# Side-chain replacements in a minibinder for a MarR family regulator

The target is a MarR family transcriptional regulator from Bacillota.

Target sequence: MEKNMRIGLVVRILANQIGREFDYQISKLPGDITGLQGRVISFVMDKSEDVFQRDIEKELDIRRSTATALLQLMEKKGLLTREAVSDDARLKKIVLTEKSLGIHNQIKNFLDQVERQLIKGLTDDEINTFFSVMKKISNNIK

Starting binder sequence: LEAFKESIKDLPKKEQLEAYREFIKINVGLMKAYDAAGDLAASDEFSTTALYAKNGKTEVEKQ

Co-folded model of the target and the binder:
């Protein structure tokens, strides 16, 4: 029985369950914000450096054409602007607006709520062991 | 933010941009640290400061 349990499958199933919960919570935000738009907002807010479209393509693992359409729609919605980098008009960095700040703050609140839900009923020892085990598994596959 | 802007206003453009970069780095770091600690109110204050500092840096770049 236990020989048929596979760590990789269990992790994948759990990741899908968590992802659906996040998508559900994001869908309830006012302003018709998609999960992908929320991921862009969080990514740019977390970066201290200038963020360019190529960084979005890499982070979200999406094609250039998809990233272009995503950023154009976000700009039309007033979530971001694209601004020239000093003395190079061909390079445009992504700059979030105050509208995106409000969304980012709501996303942080949802992430905190989901995390509290995930650890409900777990002891501190179980949580520490979980992180230790996850680190070892991650190191085995880099 | 206002005190930071006042402290650098007379510097050359290149030095102002460098100062903004460091100021943004500090505030993004604090935003993340308070988020991880569960202090969302503090995290939100640093999110706001970081956004406005990024906007201020952009305005200096346009000069």
């Amino acid at each position: 029985m236990e020989k048929n349990m596979r760590i990789g499958l269990v992790v994948r199933i759990l990741a899908n369950q968590i992802g659906r919960e996040f998508d559900y919570q994001i869908s309830k935000l006012p302003g018709d914000i998609t999960g992908l738009q929320g991921r862009v907002i969080s990514f740019v807010m977390d970066k201290s450096e200038d963020v360019f479209q190529r960084d979005i393509e890499k982070e979200l693992d999406i094609r250039r054409s998809t990233a272009t359409a995503l950023l154009q729609l976000m700009e039309k919605k007033g979530l971001l602007t694209r601004e020239a980098v000093s003395d190079d008009a061909r390079l445009k960095k992504i700059v979030l607006t105050e509208k995106s700040l409000g969304i980012h703050n709501q996303i942080k609140n949802f992430l905190d709520q989901v995390e509290r839900q995930l650890i409900k009923g777990l002891t501190d020892d179980e949580i520490n062991t979980f992180f230790s085990v996850m680190k070892k598994i991650s190191n085995n596959i880099k | 933010l206002e005190a930071f802007k006042e402290s650098i206003k007379d510097l050359p453009k290149k030095e102002q941009l460098e100062a903004y970069r460091e100021f943004i780095k500090i505030n993004v770091g604090l935003m993340k640290a308070y988020d991880a600690a569960g202090d969302l109110a503090a995290s939100d204050e640093f999110s706001t400061t970081a956004l406005y500092a990024k906007n201020g840096k952009t305005e200096v770049e346009k000069q």

All structures and effects on binding are computed predictions, not measurements.

## Val28Asp + Glu61Leu

Val28, in the binder's second helix, rests against target Asp46. Glu61, in its third, forms a salt bridge with target Lys93 but lies near the like-charged Asp50. With both replaced, predicted binding suffers greatly, and the starting design remains the running best. The candidate has no reliable placement on the target. Asp28 may repel target Asp46, but the two replacements cannot be judged separately.

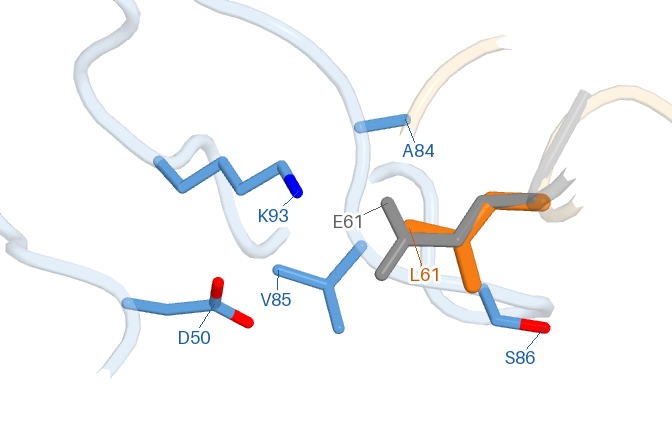
Glu61Leu overlaid on the earlier pose near target Asp50, Val85 and Lys93, with the old side chain gray, the new one orange and target residues blue. Here and below, any dashes link polar atoms that lie close in one sampled model; a bond that most other predictions lack is treated as absent in the text.

## Asp35Ser

Asp35, in the binder's second helix, lies against target Lys108. With Asp35Ser in place, modelled binding is stronger, and this candidate becomes the running best. Serine only grazes Lys108, which gains a backbone hydrogen bond with binder Ser43. The smaller side chain may let the lysine settle against the third helix.

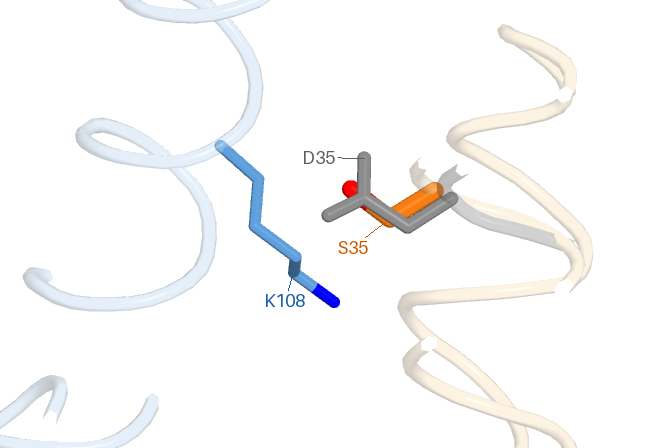
Asp35Ser beside target Lys108.

## Ser47Asp

Binder Ser47, in the third helix, hydrogen-bonds to target Lys108. Following Ser47Asp, the binder is expected to bind less tightly, and serine stays. Aspartate forms a salt bridge with Lys108, hydrogen-bonds to target His104 and touches Leu101, but binder Met31 loses target Met45. Crowding or the cost of burying a charge may outweigh the new bonds.

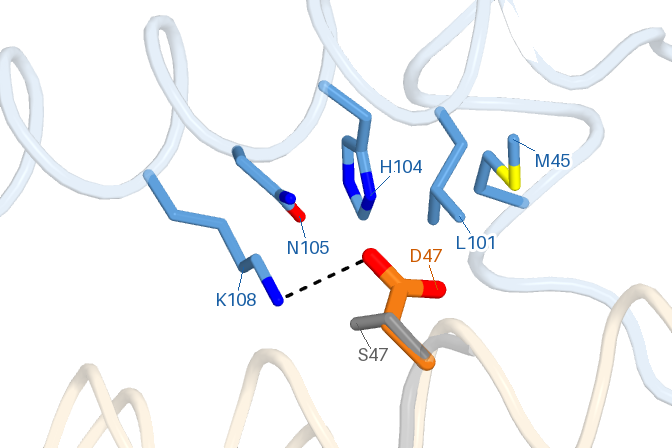
Ser47Asp among target Met45, Leu101, His104 and Lys108.

## Lys32Trp

Lys32, in the binder's second helix, lies along target Asp46 and hydrogen-bonds to its backbone. Substituting tryptophan yields a much weaker predicted binder, which is discarded. Trp32 hydrogen-bonds to Asp46, though no longer to the backbone, and reaches target His104, Lys108 and Leu111. Binder Met31 exchanges target Asp46 for Lys108, and Leu40 loses Lys108, suggesting that the bulky ring displaces its neighbors.

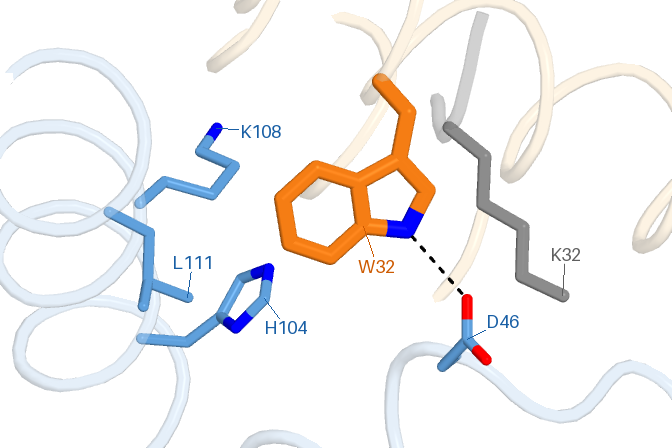
Lys32Trp with target Asp46, His104, Lys108 and Leu111.

## Leu51Ile

Binder Leu51, in the third helix, sits against target Leu96, Glu98 and Leu101. Compared with the running best, the Leu51Ile candidate shows a large loss of predicted affinity and is dropped. Isoleucine keeps both target leucines but trades Glu98 for Met45. Since the isomers are similarly hydrophobic, shape probably matters: isoleucine branches closer to the backbone.

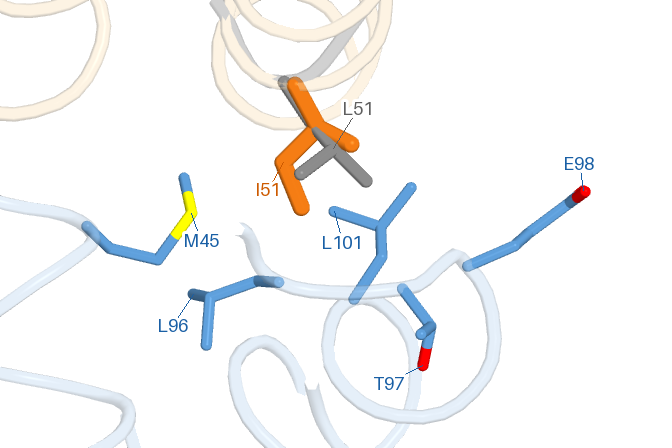
Leu51Ile among target Met45, Leu96, Glu98 and Leu101.

## Leu51Tyr

The same binder leucine, nestled against target Leu96, Glu98 and Leu101, now becomes tyrosine. Computed binding goes down, and leucine is retained. Tyr51 keeps these partners, adds target Thr97 and hydrogen-bonds to the backbone of Leu96 and Glu98. However, binder Thr48 loses target Leu101, so the larger ring may prop the surfaces apart.

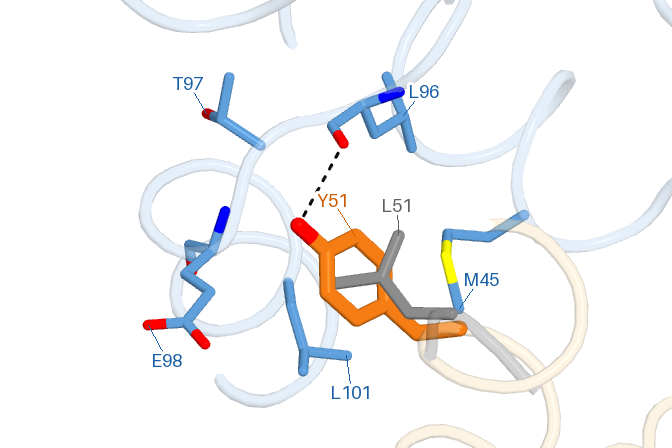
Leu51Tyr beside target Leu96, Thr97, Glu98 and Leu101.

## Lys25Val + Leu51Lys

Lys25, in the binder's second helix, touches target Ser48, while Leu51 covers the patch around target Leu96 and Leu101. With this pair of replacements, predicted binding suffers severely, and neither is kept. No dependable complex emerges. A charge is plausibly unwelcome against the target leucines, although Lys25Val may also contribute.

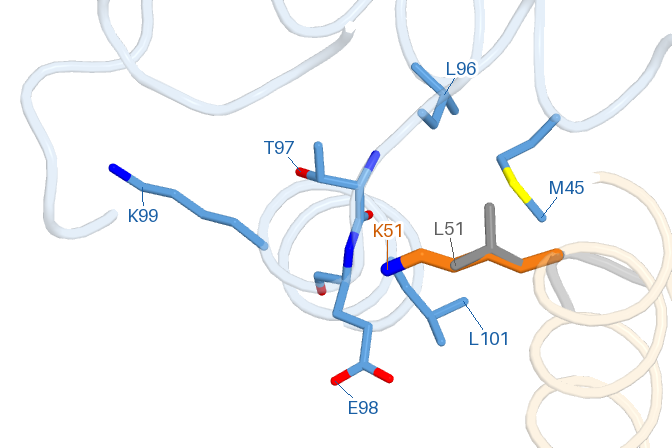
Leu51Lys overlaid on the earlier pose near target Leu96, Glu98 and Leu101.

## Asn55Gln

Asn55, in the binder's third helix, just reaches target strand residues Val95 and Leu96. With Asn55Gln in place, modelled binding is about the same as for the running best, which stands. The longer amide hydrogen-bonds to the Leu96 backbone, and binder Leu51 gains target Thr97. The new bond may merely replace one to water.

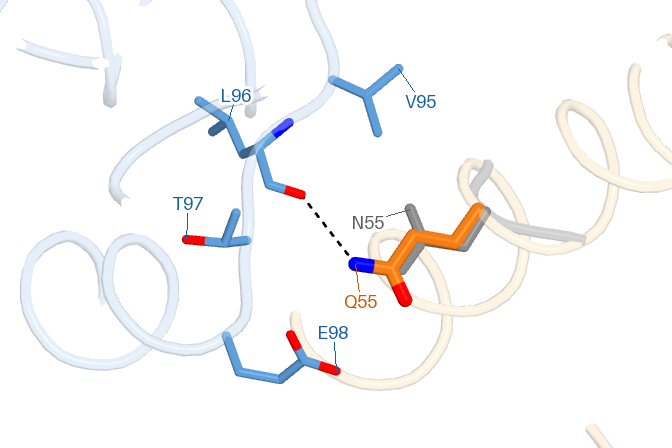
Asn55Gln beside target Val95, Leu96 and Thr97.

## Leu17Tyr + Leu40Val

Leu17, in the binder's second helix, brushes target Ser86. Leu40, in the third, lies across target Lys108, Asn109 and Asp112. After both replacements, the binder is expected to bind less tightly, and the candidate is set aside. Tyr17 skims target Asp50, and Val40 retains only Asn109. Target Lys108 gains contact with binder Met31 and Ser35 but loses its hydrogen bonds to Ser43's backbone and Ser47. Valine's shorter reach is a plausible cause, though not an isolated one.

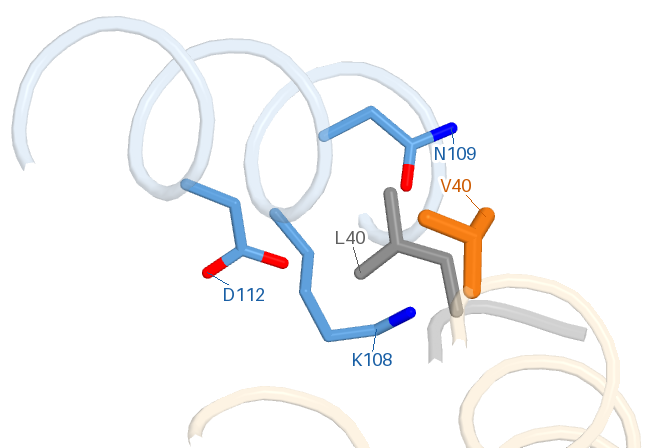
Leu40Val facing target Lys108, Asn109 and Asp112.

## Lys32Thr + Ser43Glu

Binder Lys32 hydrogen-bonds to the backbone of target Asp46, and Ser43, in the third helix, to target Lys108. Swapping in threonine and glutamate gives a far weaker predicted binder, which is not pursued. Thr32 makes no lasting contact, and Glu43 bonds to target His104 instead. Lys108 gains a hydrogen bond to binder Ser35 but loses its bonds to Asp44 and Ser47. Disruption at either site could account for the loss.

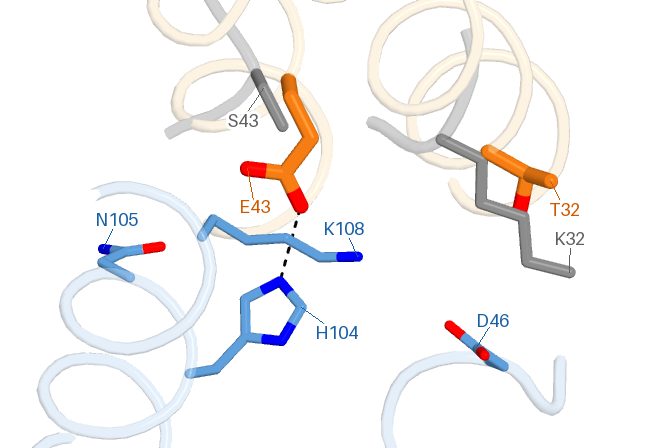
Lys32Thr + Ser43Glu near target Asp46, His104 and Lys108.

## Lys54Gln + Glu61Leu

Lys54, in the binder's third helix, hydrogen-bonds to the backbone of target Val44 and Lys47. Binder Glu61 pairs with target Lys93, touches Ser86 and lies near Asp50. Relative to the running best, this candidate shows a steep loss of predicted affinity and is rejected. Its position on the target is uncertain. Shorter, neutral glutamine may not reproduce lysine's backbone bonds, but its effect is confounded with that of Glu61Leu.

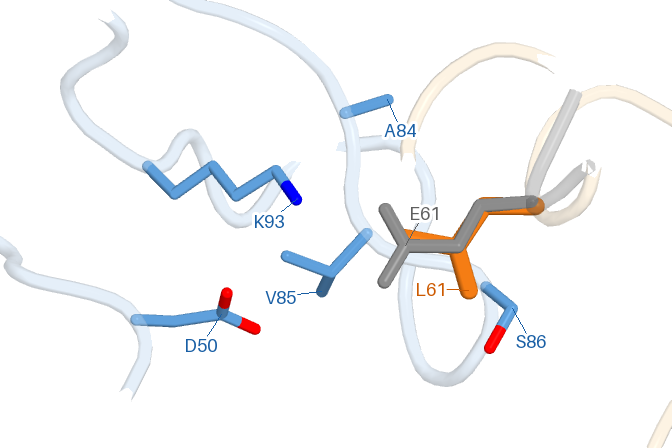
Glu61Leu overlaid on the earlier pose near target Asp50, Ser86 and Lys93.

## Ser47Ile

Binder Ser47, a hydrogen-bond partner of target Lys108, here becomes isoleucine. Computed binding falls sharply, so serine remains. Ile47 touches target Met45 and Leu101 but cannot bond to Lys108, and binder Val28, Met31 and Leu40 each lose a contact. Together with Ser47Asp, this suggests little room for anything larger than serine.

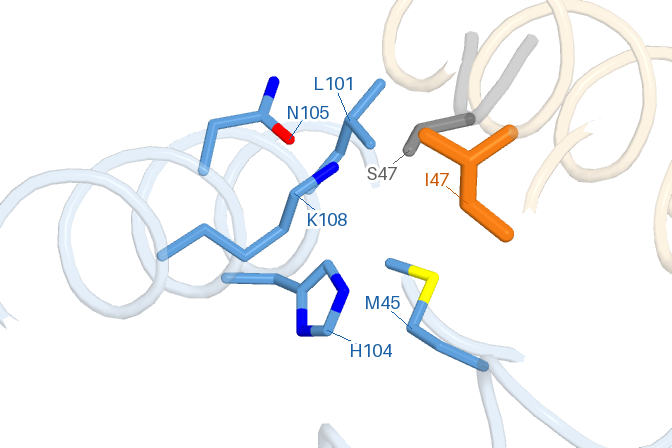
Ser47Ile among target Met45, Leu101 and Lys108.

## Met31Asp

Met31, in the binder's second helix, fits against target Met45, Asp46 and His104. On replacement with aspartate, predicted binding suffers heavily, and methionine is kept. The candidate cannot be placed with confidence. Aspartate probably removes hydrophobic packing while bringing a negative charge close to target Asp46.

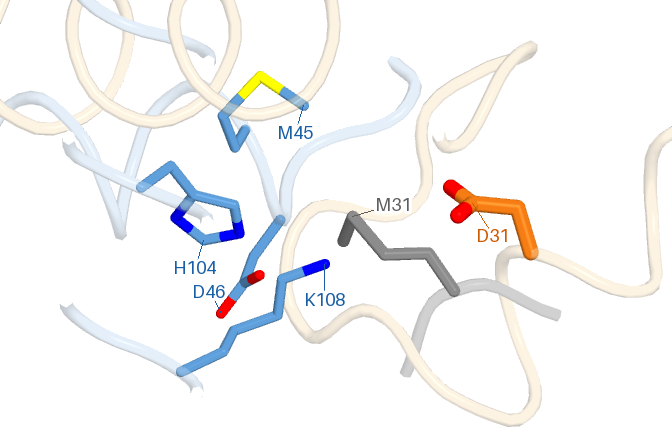
Met31Asp overlaid on the earlier pose near target Met45, Asp46 and His104.

## Ile24Leu + Val28Tyr

In the binder's second helix, Ile24 touches target Ser48 and Val28 touches target Asp46. With leucine and tyrosine in place, modelled binding is much weaker, and the running best holds. No trustworthy binding mode is found. Tyrosine may be too large for the space beside Asp46, though a contribution from Ile24Leu cannot be excluded.

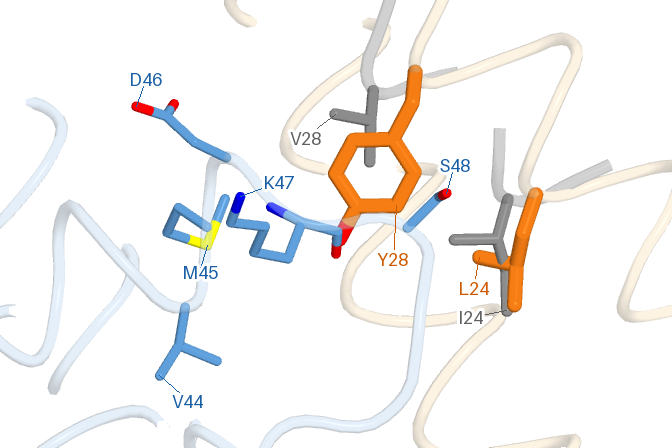
Ile24Leu + Val28Tyr overlaid on the earlier pose near target Asp46, Lys47 and Ser48.

## Glu18Lys + Thr49Ala

Neither Glu18, in the binder's second helix, nor Thr49, in its third, consistently touches the target. Following both replacements, the binder is expected to bind about as tightly as the running best, and they are not carried forward. The new side chains also stay clear of the target, which probably explains the tolerance.

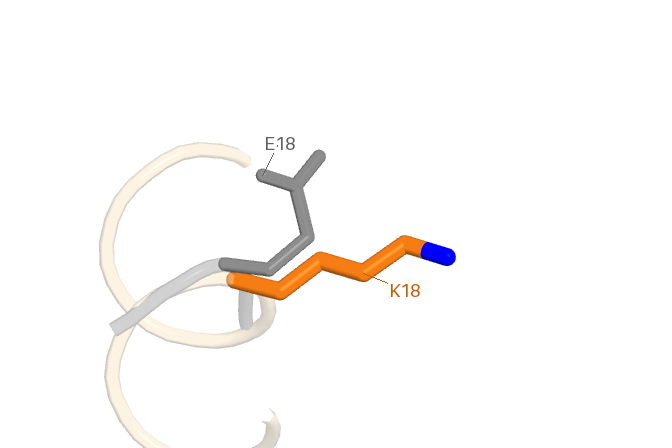
Glu18Lys, with no target residue close enough to draw.

## Lys54Arg

Binder Lys54 donates hydrogen bonds to the backbone of target Val44 and Lys47. Exchanging it for arginine produces a much weaker predicted binder, so lysine stays. Arg54 bonds to the backbone of target Met45 and Lys47, losing Val44. Charge is conserved, which suggests that lysine's compact ammonium group fits these carbonyls better than a broad guanidinium group.

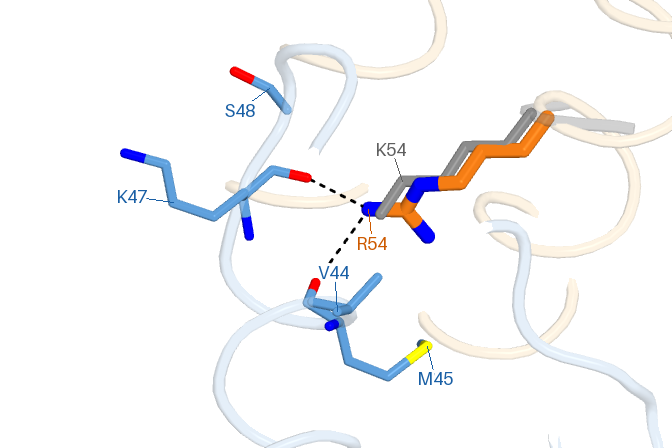
Lys54Arg beside target Val44, Met45 and Lys47.

## Leu11Lys

Leu11 lies in a binder loop with no persistent target contact. Against the running best, the Leu11Lys candidate shows essentially no change in predicted affinity and is not adopted. Lysine likewise stays off the interface. Binder Glu61 loses its contact with target Ser86, apparently at little cost.

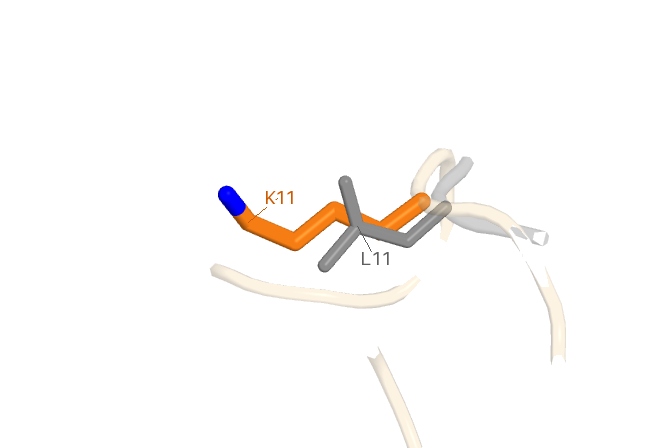
Leu11Lys, with no target residue within drawing range.

## Leu30Lys + Glu61Leu

Leu30, in the binder's second helix, has no regular target partner, while Glu61 sits by target Asp50, Ser86 and Lys93. With both replacements, computed binding goes up, and this candidate becomes the running best. Lys30 remains off the interface, and Leu61 rests on target Val85. Binder Lys54 gains a hydrogen bond to the target Met45 backbone, and Lys57 no longer lies close to the like-charged target Lys93.

Hydrophobic contact and reduced repulsion may outweigh the lost Glu61 salt bridge, although neither replacement is tested alone. The result also points to Val28Asp and Lys54Gln as the likelier causes of the earlier losses involving Glu61Leu.

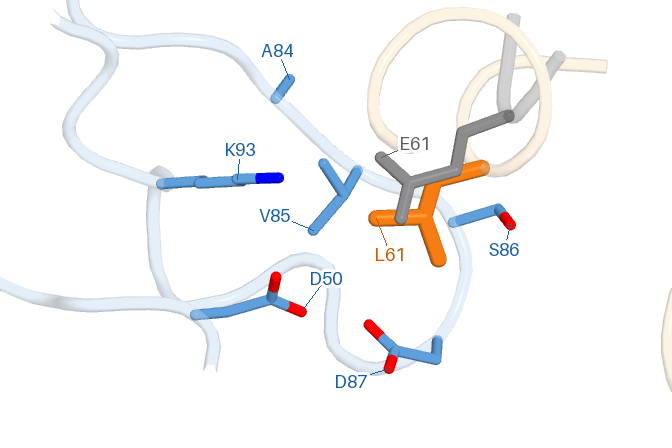
Glu61Leu among target Asp50, Val85, Ser86 and Lys93.

## Leu30Lys + Asp35Ser + Glu61Leu

The best design overall carries these three replacements. Its interface is confidently modelled, and its predicted binding is far stronger than that of the starting design.

Final binder sequence: LEAFKESIKDLPKKEQLEAYREFIKINVGKMKAYSAAGDLAASDEFSTTALYAKNGKTEVLKQ

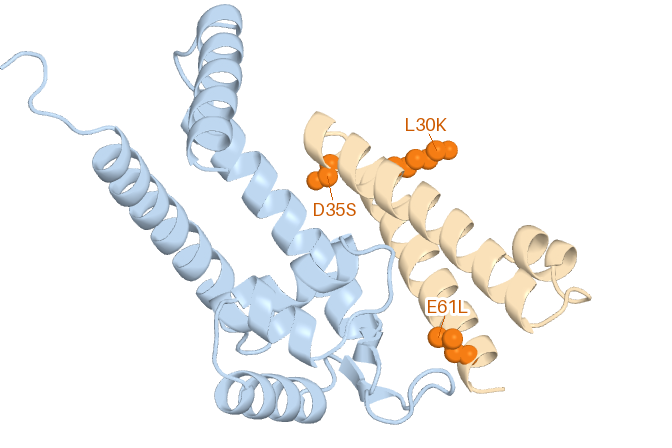
The final complex, with the target pale blue, the binder pale orange and the replaced side chains as orange spheres.

The predictions favor close fit along the binder's second and third helices. Hydrophobic side chains suit binder positions 24, 28 and 31, facing target Met45, Asp46 and Ser48, and leucine is preferred at 51, against target Leu96 and Leu101. Lysines at binder positions 32 and 54 bond to the target backbone between Val44 and Lys47. Target Lys108 is best served by binder Leu40, Ser43, Asp44 and Ser47, with a small serine at 35.

Leucine at binder position 61 suits target Val85, at least alongside Lys30. Binder Tyr52, Lys57 and Lys62 make polar contacts with target Glu98, Asp50 and Glu83, respectively, but remain untested.

The predictions disfavor acidic residues facing target Asp46, bulk at binder positions 32 and 47, and even conservative replacements at 51 and 54. Added hydrogen bonds bring no predicted gain where they disturb the surrounding packing.